The target is maleylpyruvate isomerase from Roseobacteraceae.

Target sequence: MPPGASKQAALDLLKERQGKGARYDAPDAPGADLLLARRGTAFFARKLNELSDSDLDKPSLCDGWSRRHVIADICFSARAQAIALKKLREPLTLEEETWTPDLALGITLPPHALRHLFDHTAIHLNVEYRDLTNDDWQRSLALGPDSALPVRELPIRRAQEIWLAAYHLAVDVRLLDLPDFQKRTNS

Starting minibinder: SFDFEKIKSSVSSMNDEQVEALLEKLANEMLEIVKEGDEEKFEEFLDKAKEALGIHNLQLLYDAFEELV

Computed backbone of the complex, before any changes:
């Protein structure tokens, strides 16, 4: 078998298993920050998997919040970001345009539905990151008439929130287990 | 030589460094299977990895393999 041919066939198979959408980040995408956000998502998922369904009702490290609150909050943050990013590329559906987070409702989901919500919102956000072009990464999201958030800052903000959320789940995560975000705040 | 049932039962308790080490080992095995030219074995390995790791850690495995090759 020629060198490289079987490696390319394996890469093609992996692309097919990953489904539709862009298979690679745009060349100008903030690759290090994206990797950190993706590692944070996988880390959060592992900590969530340590919790039984009844454990979800118990307190988090966030004052006044159960673990359900932490999970629903990080899900809705992902969904809000994904919708905002999609708007850069194409029109939103009516459902997307009218969607707003409802934490009080989100925490009432049955455990299986809440776990599925996490998987779905995390995957959705990752698809939206991969679908951004180089030009999209140079743009900003409007937060208000005089306020904007650079698109390229979104991955590190997601990483910061998801890694901290994993700590807040109260599943024996120490602050020393989190990435050192101070080194990344100036890039 | 991977015990996927053991991996499935233990992966949730791993820290990030332990998972990265596991993914590196799995990615290297994927490369060895590719060198054997056995596409069916490669797909079976991926199916077992998916069941053991879950969708988020599986994506990290794909990334590690793609960087390896």
């Amino acid at each position: 078998m020629p060198p490289g041919a079987s490696k390319q066939a394996a890469l093609d198979l992996l692309k097919e298993r990953q489904g539709k959408g862009a298979r690679y980040d745009a060349p100008d995408a903030p690759g290090a920050d994206l990797l950190l956000a993706r590692r944070g998502t996988a880390f959060f998922a592992r900590k969530l998997n340590e919790l039984s369904d009844s454990d979800l009702d118990k307190p988090s490290l966030c004052d006044g919040w159960s673990r359900r609150h932490v999970i629903a909050d990080i899900c809705f943050s992902a969904r809000a970001q994904a919708i905002a990013l999609k708007k850069l590329r194409e029109p939103l559906t009516l459902e997307e345009e009218t969607w707003t987070p409802d934490l009080a409702l989100g925490i009432t989901l049955p455990p299986h539905a809440l776990r599925h919500l996490f998987d779905h919102t995390a995957i959705h956000l990752n698809v939206e990151y991969r679908d951004l072009t180089n030009d999209d990464w140079q743009r900003s999201l409007a937060l208000g008439p005089d306020s904007a958030l650079p698109v390229r800052e979104l991955p590190i903000r997601r990483a910061q929130e998801i890694w901290l959320a994993a700590y807040h789940l109260a599943v024996d995560v120490r602050l020393l287990d989190l990435p050192d975000f101070q080194k990344r705040t100036n890039s | 030589s991977f015990d996927f049932e053991k991996i499935k039962s233990s992966v949730s308790s791993m820290n990030d460094e332990q998972v990265e080490a596991l993914l590196e080992k799995l990615a290297n095995e994927m490369l060895e299977i590719v060198k054997e030219g056995d596409e069916e074995k490669f797909e079976e390995f991926l199916d077992k990895a998916k069941e053991a790791l879950g969708i988020h850690n599986l994506q990290l495995l794909y990334d590690a393999f793609e960087e390896l090759v």

Every statement about binding here rests on prediction, with structures and outcomes alike computed rather than measured.

The first variant puts phenylalanine in place of the binder's Ile55, a fourth-helix residue that lies against the target's Asp119 and Ile123. Once this edit is in the sequence, predicted affinity is lower than that of the starting design, which remains the reference. The variant cannot be placed on the target with confidence, so its contacts are unknown. A rigid ring may be too bulky for a spot that accommodates a compact, branched side chain.

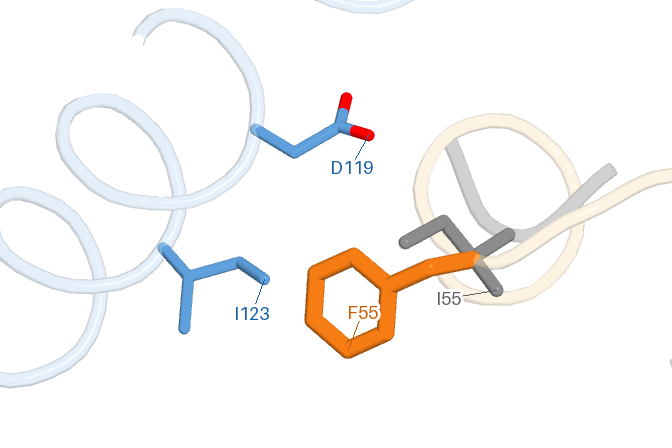
Phenylalanine in place of Ile55 beside the target's Asp119 and Ile123, with the old side chain gray, the new one orange and target residues blue. Only one of the repeated predictions is pictured each time, with dashes for its possible hydrogen bonds; only those that persist from model to model count as bonds in the text.

Two edits come together next: serine in place of Met14, a binder loop residue that grazes the target's Arg46, and histidine in place of Glu66, which rests on the target's Leu11 from the fourth helix. Here the pair keeps predicted binding about steady, and the reference stays. The binder docks differently, however. Ser14 has no lasting contact, while His66 meets the target's His116, Leu117 and His120, with a hydrogen bond to His116 and a backbone hydrogen bond to Arg79. With the pose changed, the result says little about either edit at the original site.

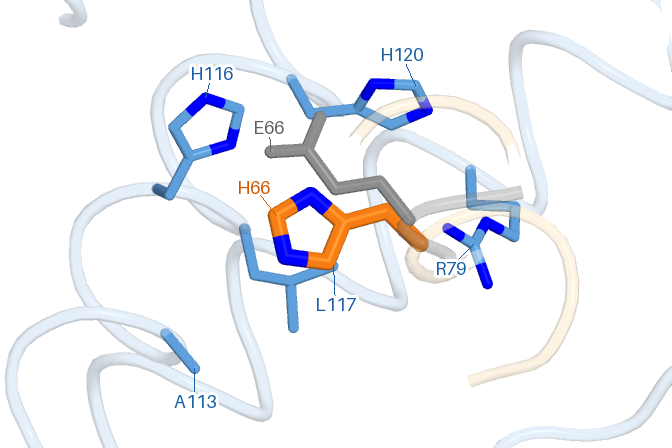
Histidine in place of Glu66 near the target's Arg79, His116, Leu117 and His120, with the old binder laid onto the new pose.

Arginine in place of the binder's Glu66, whose partner is the target's Leu11, is tried alone. For predicted binding, the edit is highly beneficial, and this variant becomes the reference. Arg66 keeps Leu11 and reaches on to the target's Ala22, Arg23 and Tyr24, forming a backbone hydrogen bond with Tyr24. The longer side chain probably helps by covering more surface, despite the like charge of the target's Arg130 nearby. At the target's Arg17, the binder's Glu43 gains a backbone hydrogen bond and its Tyr62 loses a hydrogen bond.

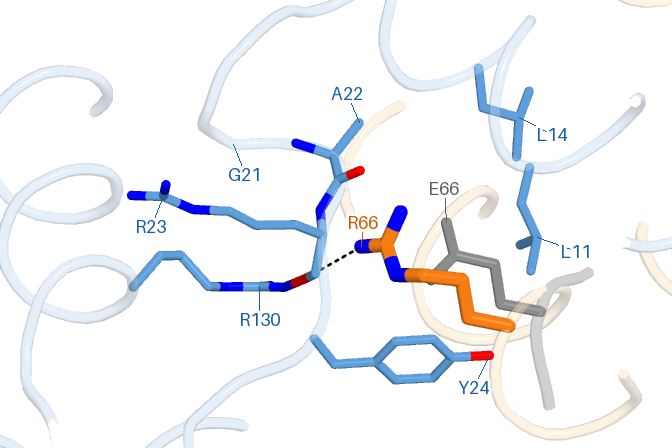
Arginine in place of Glu66, with the target's Leu11, Ala22, Arg23, Tyr24 and Arg130.

Also in the binder's fourth helix, a variant combines leucine in place of Gln59 with alanine in place of Phe65. Gln59 only brushes the target's Gln18 and Asn126, while Phe65 covers its Ala10 and Leu14. The predicted affinity conferred by the pair trails that of the reference by a wide margin, and both edits are dropped. Leu59 finds no stable partner, and Ala65 reaches only Leu14. Removing the ring plausibly leaves a hydrophobic patch underfilled, though the pair cannot show which edit is responsible.

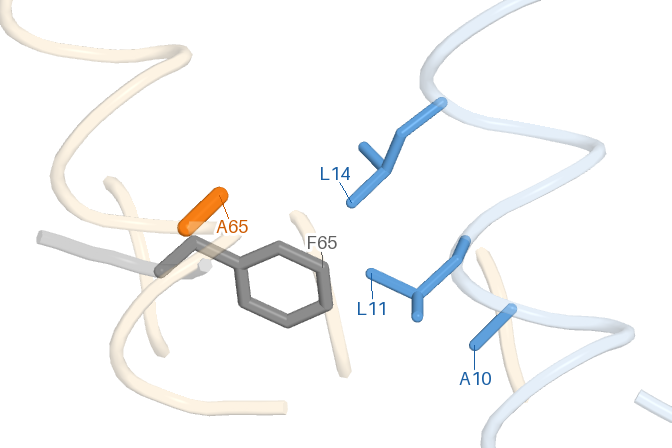
Alanine in place of Phe65, with the target's Ala10, Leu11 and Leu14.

Leucine in place of the binder's Phe65 alters the same contact with the target's Ala10 and Leu14, this time with no second edit. Its computed effect on binding is strongly unfavorable, so phenylalanine stays. Like alanine, leucine retains Leu14 but misses Ala10, and the binder's Phe42 also loses Ala10. Hydrophobic character alone appears insufficient: the patch seems to need the breadth of the ring.

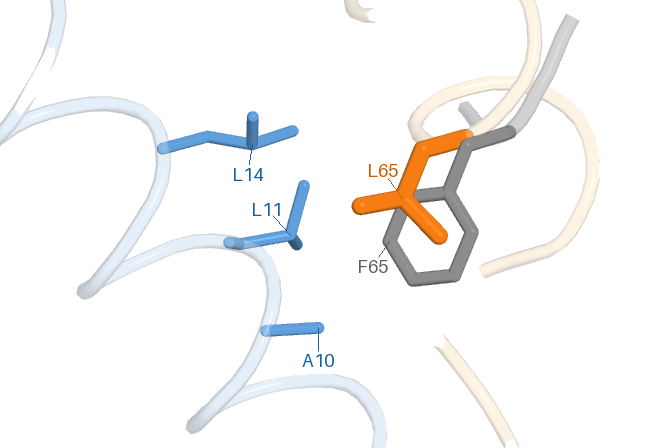
Leucine in place of Phe65, with the target's Ala10, Leu11 and Leu14.

The next edit is proline in place of the binder's Met14, which in the present reference makes a backbone hydrogen bond with the target's Arg46. It is expected to weaken binding greatly and is discarded. Pro14 merely skims the target's Phe43, Lys47 and Glu50. Nearby, the binder's Ser12 loses its backbone bond to Lys47, and its Asp16 leaves the target's Trp163 while gaining a salt bridge to Arg46. Proline restricts the backbone and has no amide hydrogen, so it likely distorts the way this loop meets the target.

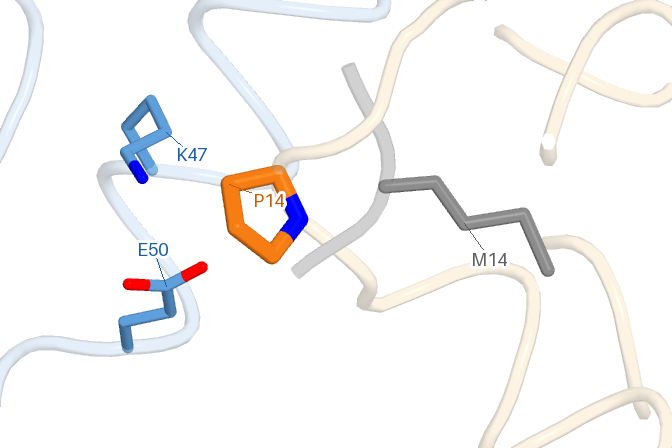
Proline in place of Met14, with the target's Lys47 and Glu50.

Leucine in place of the binder's Arg66 changes the residue that spans the target's Leu11, Ala22, Arg23 and Tyr24. With this edit in the sequence, predicted affinity is about unchanged, and the reference is kept. The pose shifts, bringing Leu66 against the target's His116, Leu117 and His120, with a backbone hydrogen bond to Arg79, much as with histidine. The similar outcome therefore belongs to another arrangement and does not show that leucine can do arginine's job.

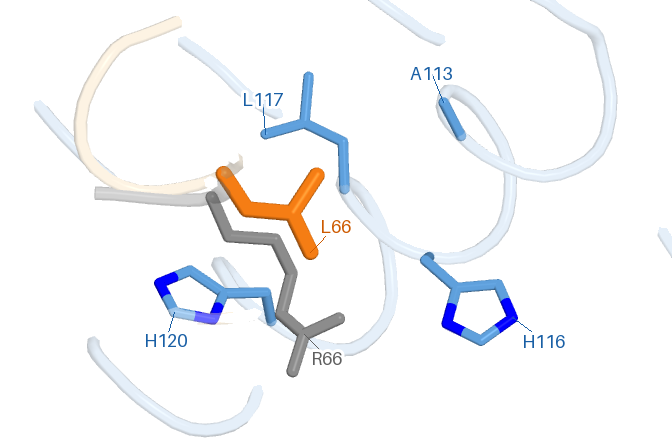
Leucine in place of Arg66 near the target's Ala113, His116, Leu117 and His120, with the old binder laid onto the new pose.

Methionine in place of Leu60 concerns a fourth-helix binder residue nestled against the target's Arg38, Arg39 and Ala42. Here the edit lowers predicted binding, and leucine is retained. Met60 touches only Arg39. Arginines offer hydrocarbon stems as well as charged tips, and a branched leucine probably fits among those stems better than a slender, flexible methionine.

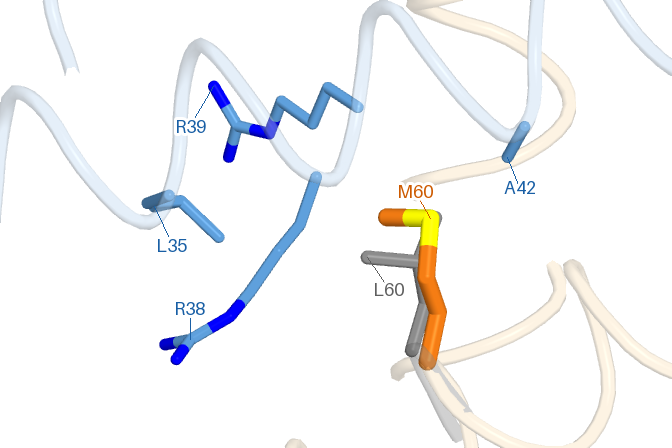
Methionine in place of Leu60, with the target's Leu35, Arg38, Arg39 and Ala42.

One helical turn earlier, leucine is tried in place of the binder's His56, which sits against the target's Thr41, Ala42, Ala45 and Phe118 and hydrogen-bonds to its Asp119. For modelled binding, the edit is very harmful and is not kept. Leu56 preserves much of the packing, exchanging Ala42 for Ala122, but cannot make the hydrogen bond. This pocket seems to favor a side chain that both fills it and offers a polar partner to the aspartate.

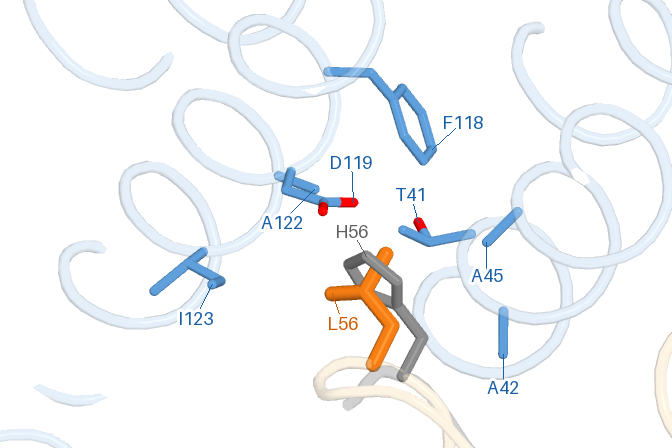
Leucine in place of His56, with the target's Thr41, Ala45, Phe118, Asp119 and Ala122.

In the binder's first helix, isoleucine is tried in place of Ser12, which has a hydrogen bond to the target's Asn49 and a backbone hydrogen bond to its Lys47. The affinity predicted for this variant falls far short of the reference's, so serine stays. Ile12 leans on the target's Asn49 and Glu50 without either bond, and the binder's Asn57 loses its packing against the target's Arg46. A branched, nonpolar group may be a poor match for this polar edge.

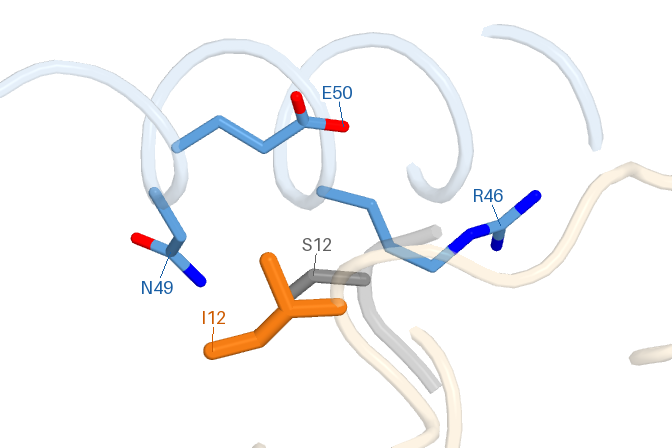
Isoleucine in place of Ser12, with the target's Arg46, Asn49 and Glu50.

Histidine in place of Glu43 tests the binder's third helix, where the glutamate touches the target's Leu13 and holds its Arg17 by a salt bridge and a backbone hydrogen bond. The computed effect on binding is unfavorable, and the edit is set aside. His43 keeps the backbone bond, lies against Arg17 and hydrogen-bonds to the target's Glu16, but the salt bridge is gone. The neutral contacts apparently do not make up for the lost charge pair.

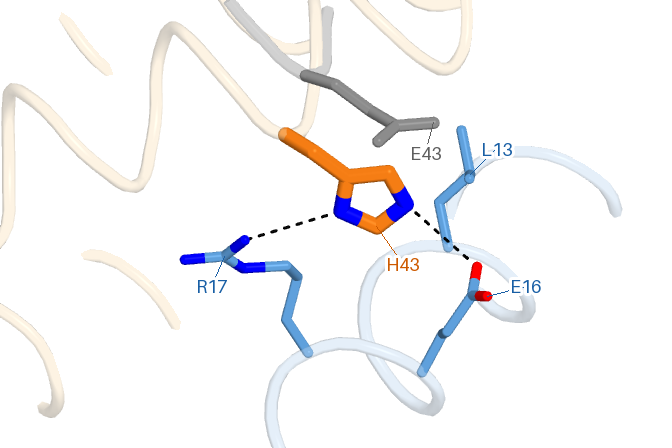
Histidine in place of Glu43, with the target's Leu13, Glu16 and Arg17.

Another variant pairs leucine in place of the binder's Asn57 with asparagine in place of its Leu60. Asn57 touches and hydrogen-bonds to the target's Arg46, while Leu60 lies on its Arg38, Arg39 and Ala42. The pair is expected to weaken binding, and neither edit is carried forward. Leu57 gives up Arg46 for Ala42, and Asn60 hardly reaches the former partners of leucine. Either the lost polar bond or the thinner packing could account for the result.

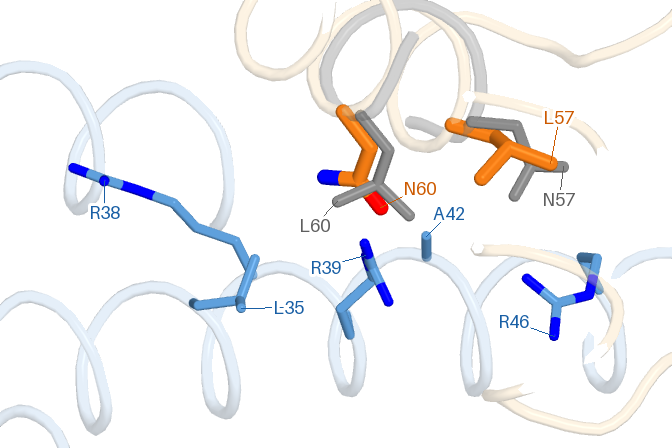
Leucine in place of Asn57 and asparagine in place of Leu60, with the target's Arg38, Arg39, Ala42 and Arg46.

Glutamate in place of Tyr62 changes a fourth-helix binder residue that rests on the target's Leu14 and Gln18. Once the edit is made, predicted affinity is higher, and the variant becomes the reference. Glu62 keeps both contacts and adds a hydrogen bond to Gln18, a likely source of the gain. The binder's Val34 loses the target's Ser6 and Lys7, and its Phe42 loses Ala10. Those same losses accompanied histidine at position 43, so they are poor guides to the outcome by themselves.

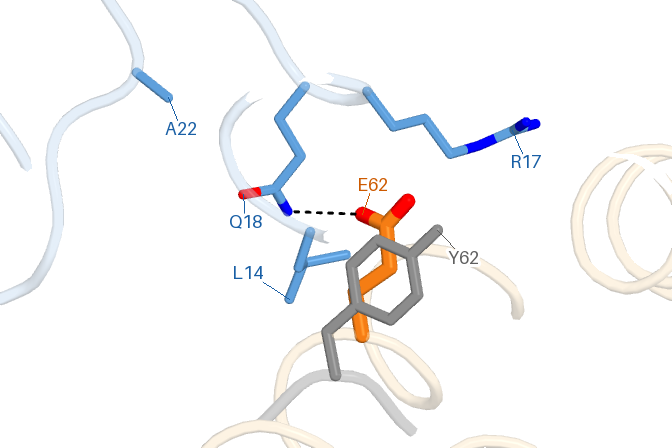
Glutamate in place of Tyr62, with the target's Leu14, Arg17, Gln18 and Ala22.

Phenylalanine in place of the binder's Glu62 is then combined with lysine in place of its Arg66. Glu62 holds the target's Leu14 and Gln18, and Arg66 now lies along its Leu11, Leu14 and Tyr24. Here the edits sharply lower predicted binding, and both are dropped. No reliable docking emerges, so contacts cannot explain the result. Phenylalanine cannot form glutamate's hydrogen bond and lysine lacks arginine's broad, flat tip, but their effects cannot be separated.

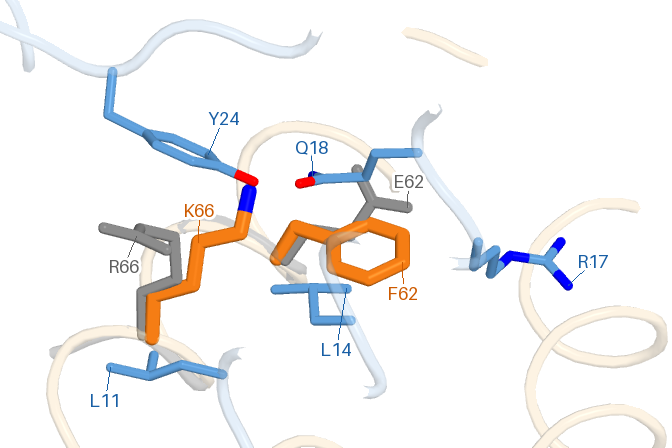
Phenylalanine in place of Glu62 and lysine in place of Arg66 near the target's Leu11, Leu14, Gln18 and Tyr24, with the variant laid onto the earlier design's pose.

A further variant has glutamine in place of Glu20, in the binder's second helix, and aspartate in place of its Asn57. Glu20 forms a salt bridge with the target's Arg39, and Asn57 hydrogen-bonds to its Arg46. For predicted binding, the pair is beneficial, and both edits enter the reference. Gln20 stays against Arg39 without the charge pair, while Asp57 and the binder's Asp16 each gain a salt bridge to Arg46. Surrounding that arginine with negative charge is a plausible explanation, although neither edit is tested alone.

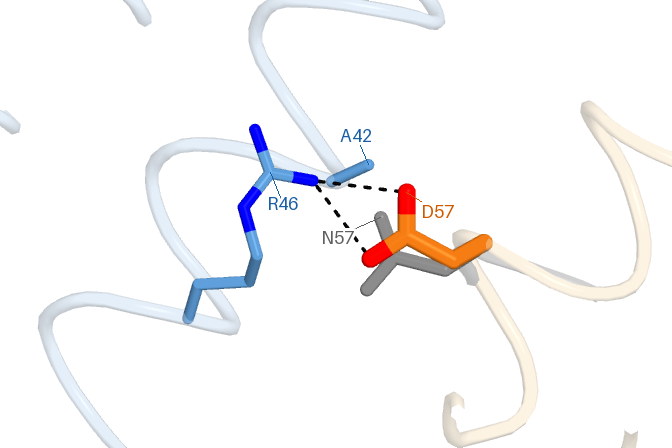
Aspartate in place of Asn57, with the target's Ala42 and Arg46.

Methionine is tried in place of the binder's Arg66, which at this stage contacts the target's Leu14 and Tyr24. The computed affinity trails far behind that of the reference, and arginine stays. The binder again changes pose, setting Met66 against the target's Ala113, His116, Leu117 and His120, with a backbone hydrogen bond to Arg79. These resemble the contacts of leucine, which held level with an earlier reference, so they do not explain the size of the drop. Taken together, the variants suggest that arginine helps hold the original pose.

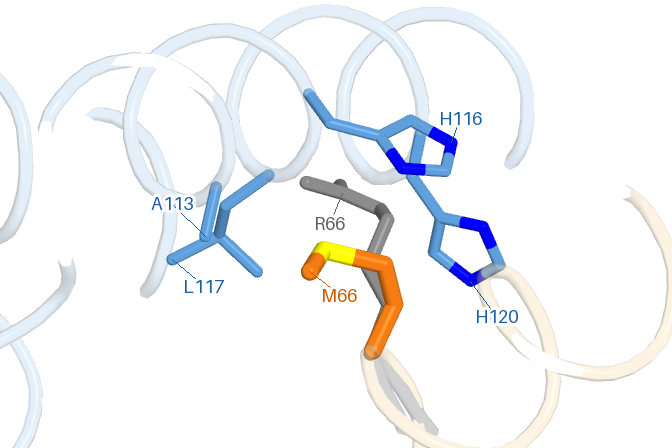
Methionine in place of Arg66 near the target's Ala113, His116, Leu117 and His120, with the old binder laid onto the new pose.

Histidine in place of the binder's Ser12 comes with phenylalanine in place of its Gln59. Ser12 hydrogen-bonds to the target's Asn49 and touches its Glu50, while Gln59 only grazes its Asn126. The predicted effect on binding is roughly null, and the reference stands. His12 makes glancing contact with the target's Arg46, Lys47 and Glu50, Phe59 settles on its Ile123, and the binder's Ile55 loses the target's Asp119. A gain may offset a loss, or the bond to Asn49 may matter less than the isoleucine result alone would suggest.

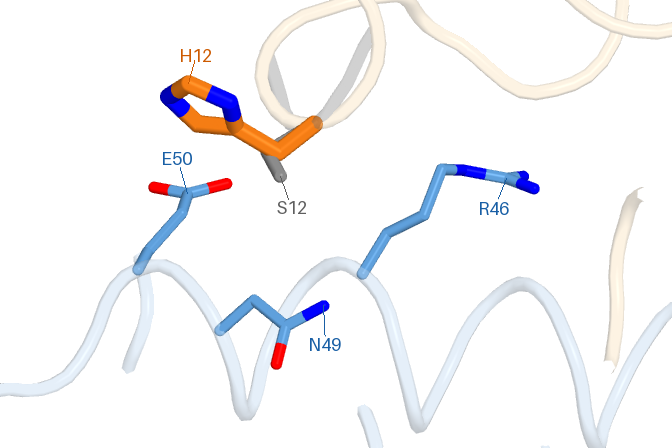
Histidine in place of Ser12, with the target's Arg46, Asn49 and Glu50.

The best design overall carries glutamine in place of Glu20, aspartate in place of Asn57, glutamate in place of Tyr62 and arginine in place of Glu66. It is predicted to bind far better than the starting design, with a confidently modelled interface.

Final sequence: SFDFEKIKSSVSSMNDEQVQALLEKLANEMLEIVKEGDEEKFEEFLDKAKEALGIHDLQLLEDAFRELV

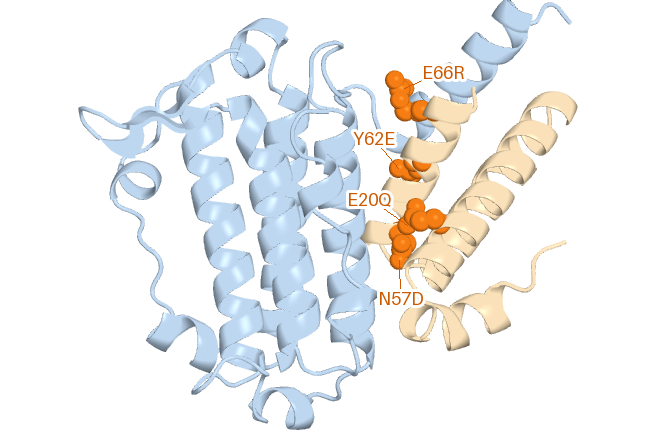
The whole final complex, with the target pale blue, the binder pale orange and the side chains that differ from the start as orange spheres.

The predictions favor a binder whose fourth helix carries the interface with closely fitted side chains. They prefer compact isoleucine at position 55 against the target's Ile123, histidine at 56 to bond with its Asp119, leucine at 60 among the stems of its Arg38 and Arg39, and phenylalanine at 65 across its Ala10 and Leu14. Arginine at 66, reaching the target's Tyr24, gives the largest predicted gain from a single edit.

Around this core, the predictions favor acidic side chains facing the target's polar groups: binder Glu43 at Arg17, Glu62 at Gln18 and, on the evidence of a paired edit, Asp57 at Arg46. The salt bridges from binder Asp47 to Arg17 and Asp63 to Arg130 fit this pattern but are untested. Among binder positions, the predictions argue against a ring at 55, a smaller side chain at 65, methionine at 60, a purely nonpolar residue at 56, isoleucine at 12 and proline at 14. Histidine, leucine and methionine at 66 also call for caution, since each appears in a different pose with no predicted gain.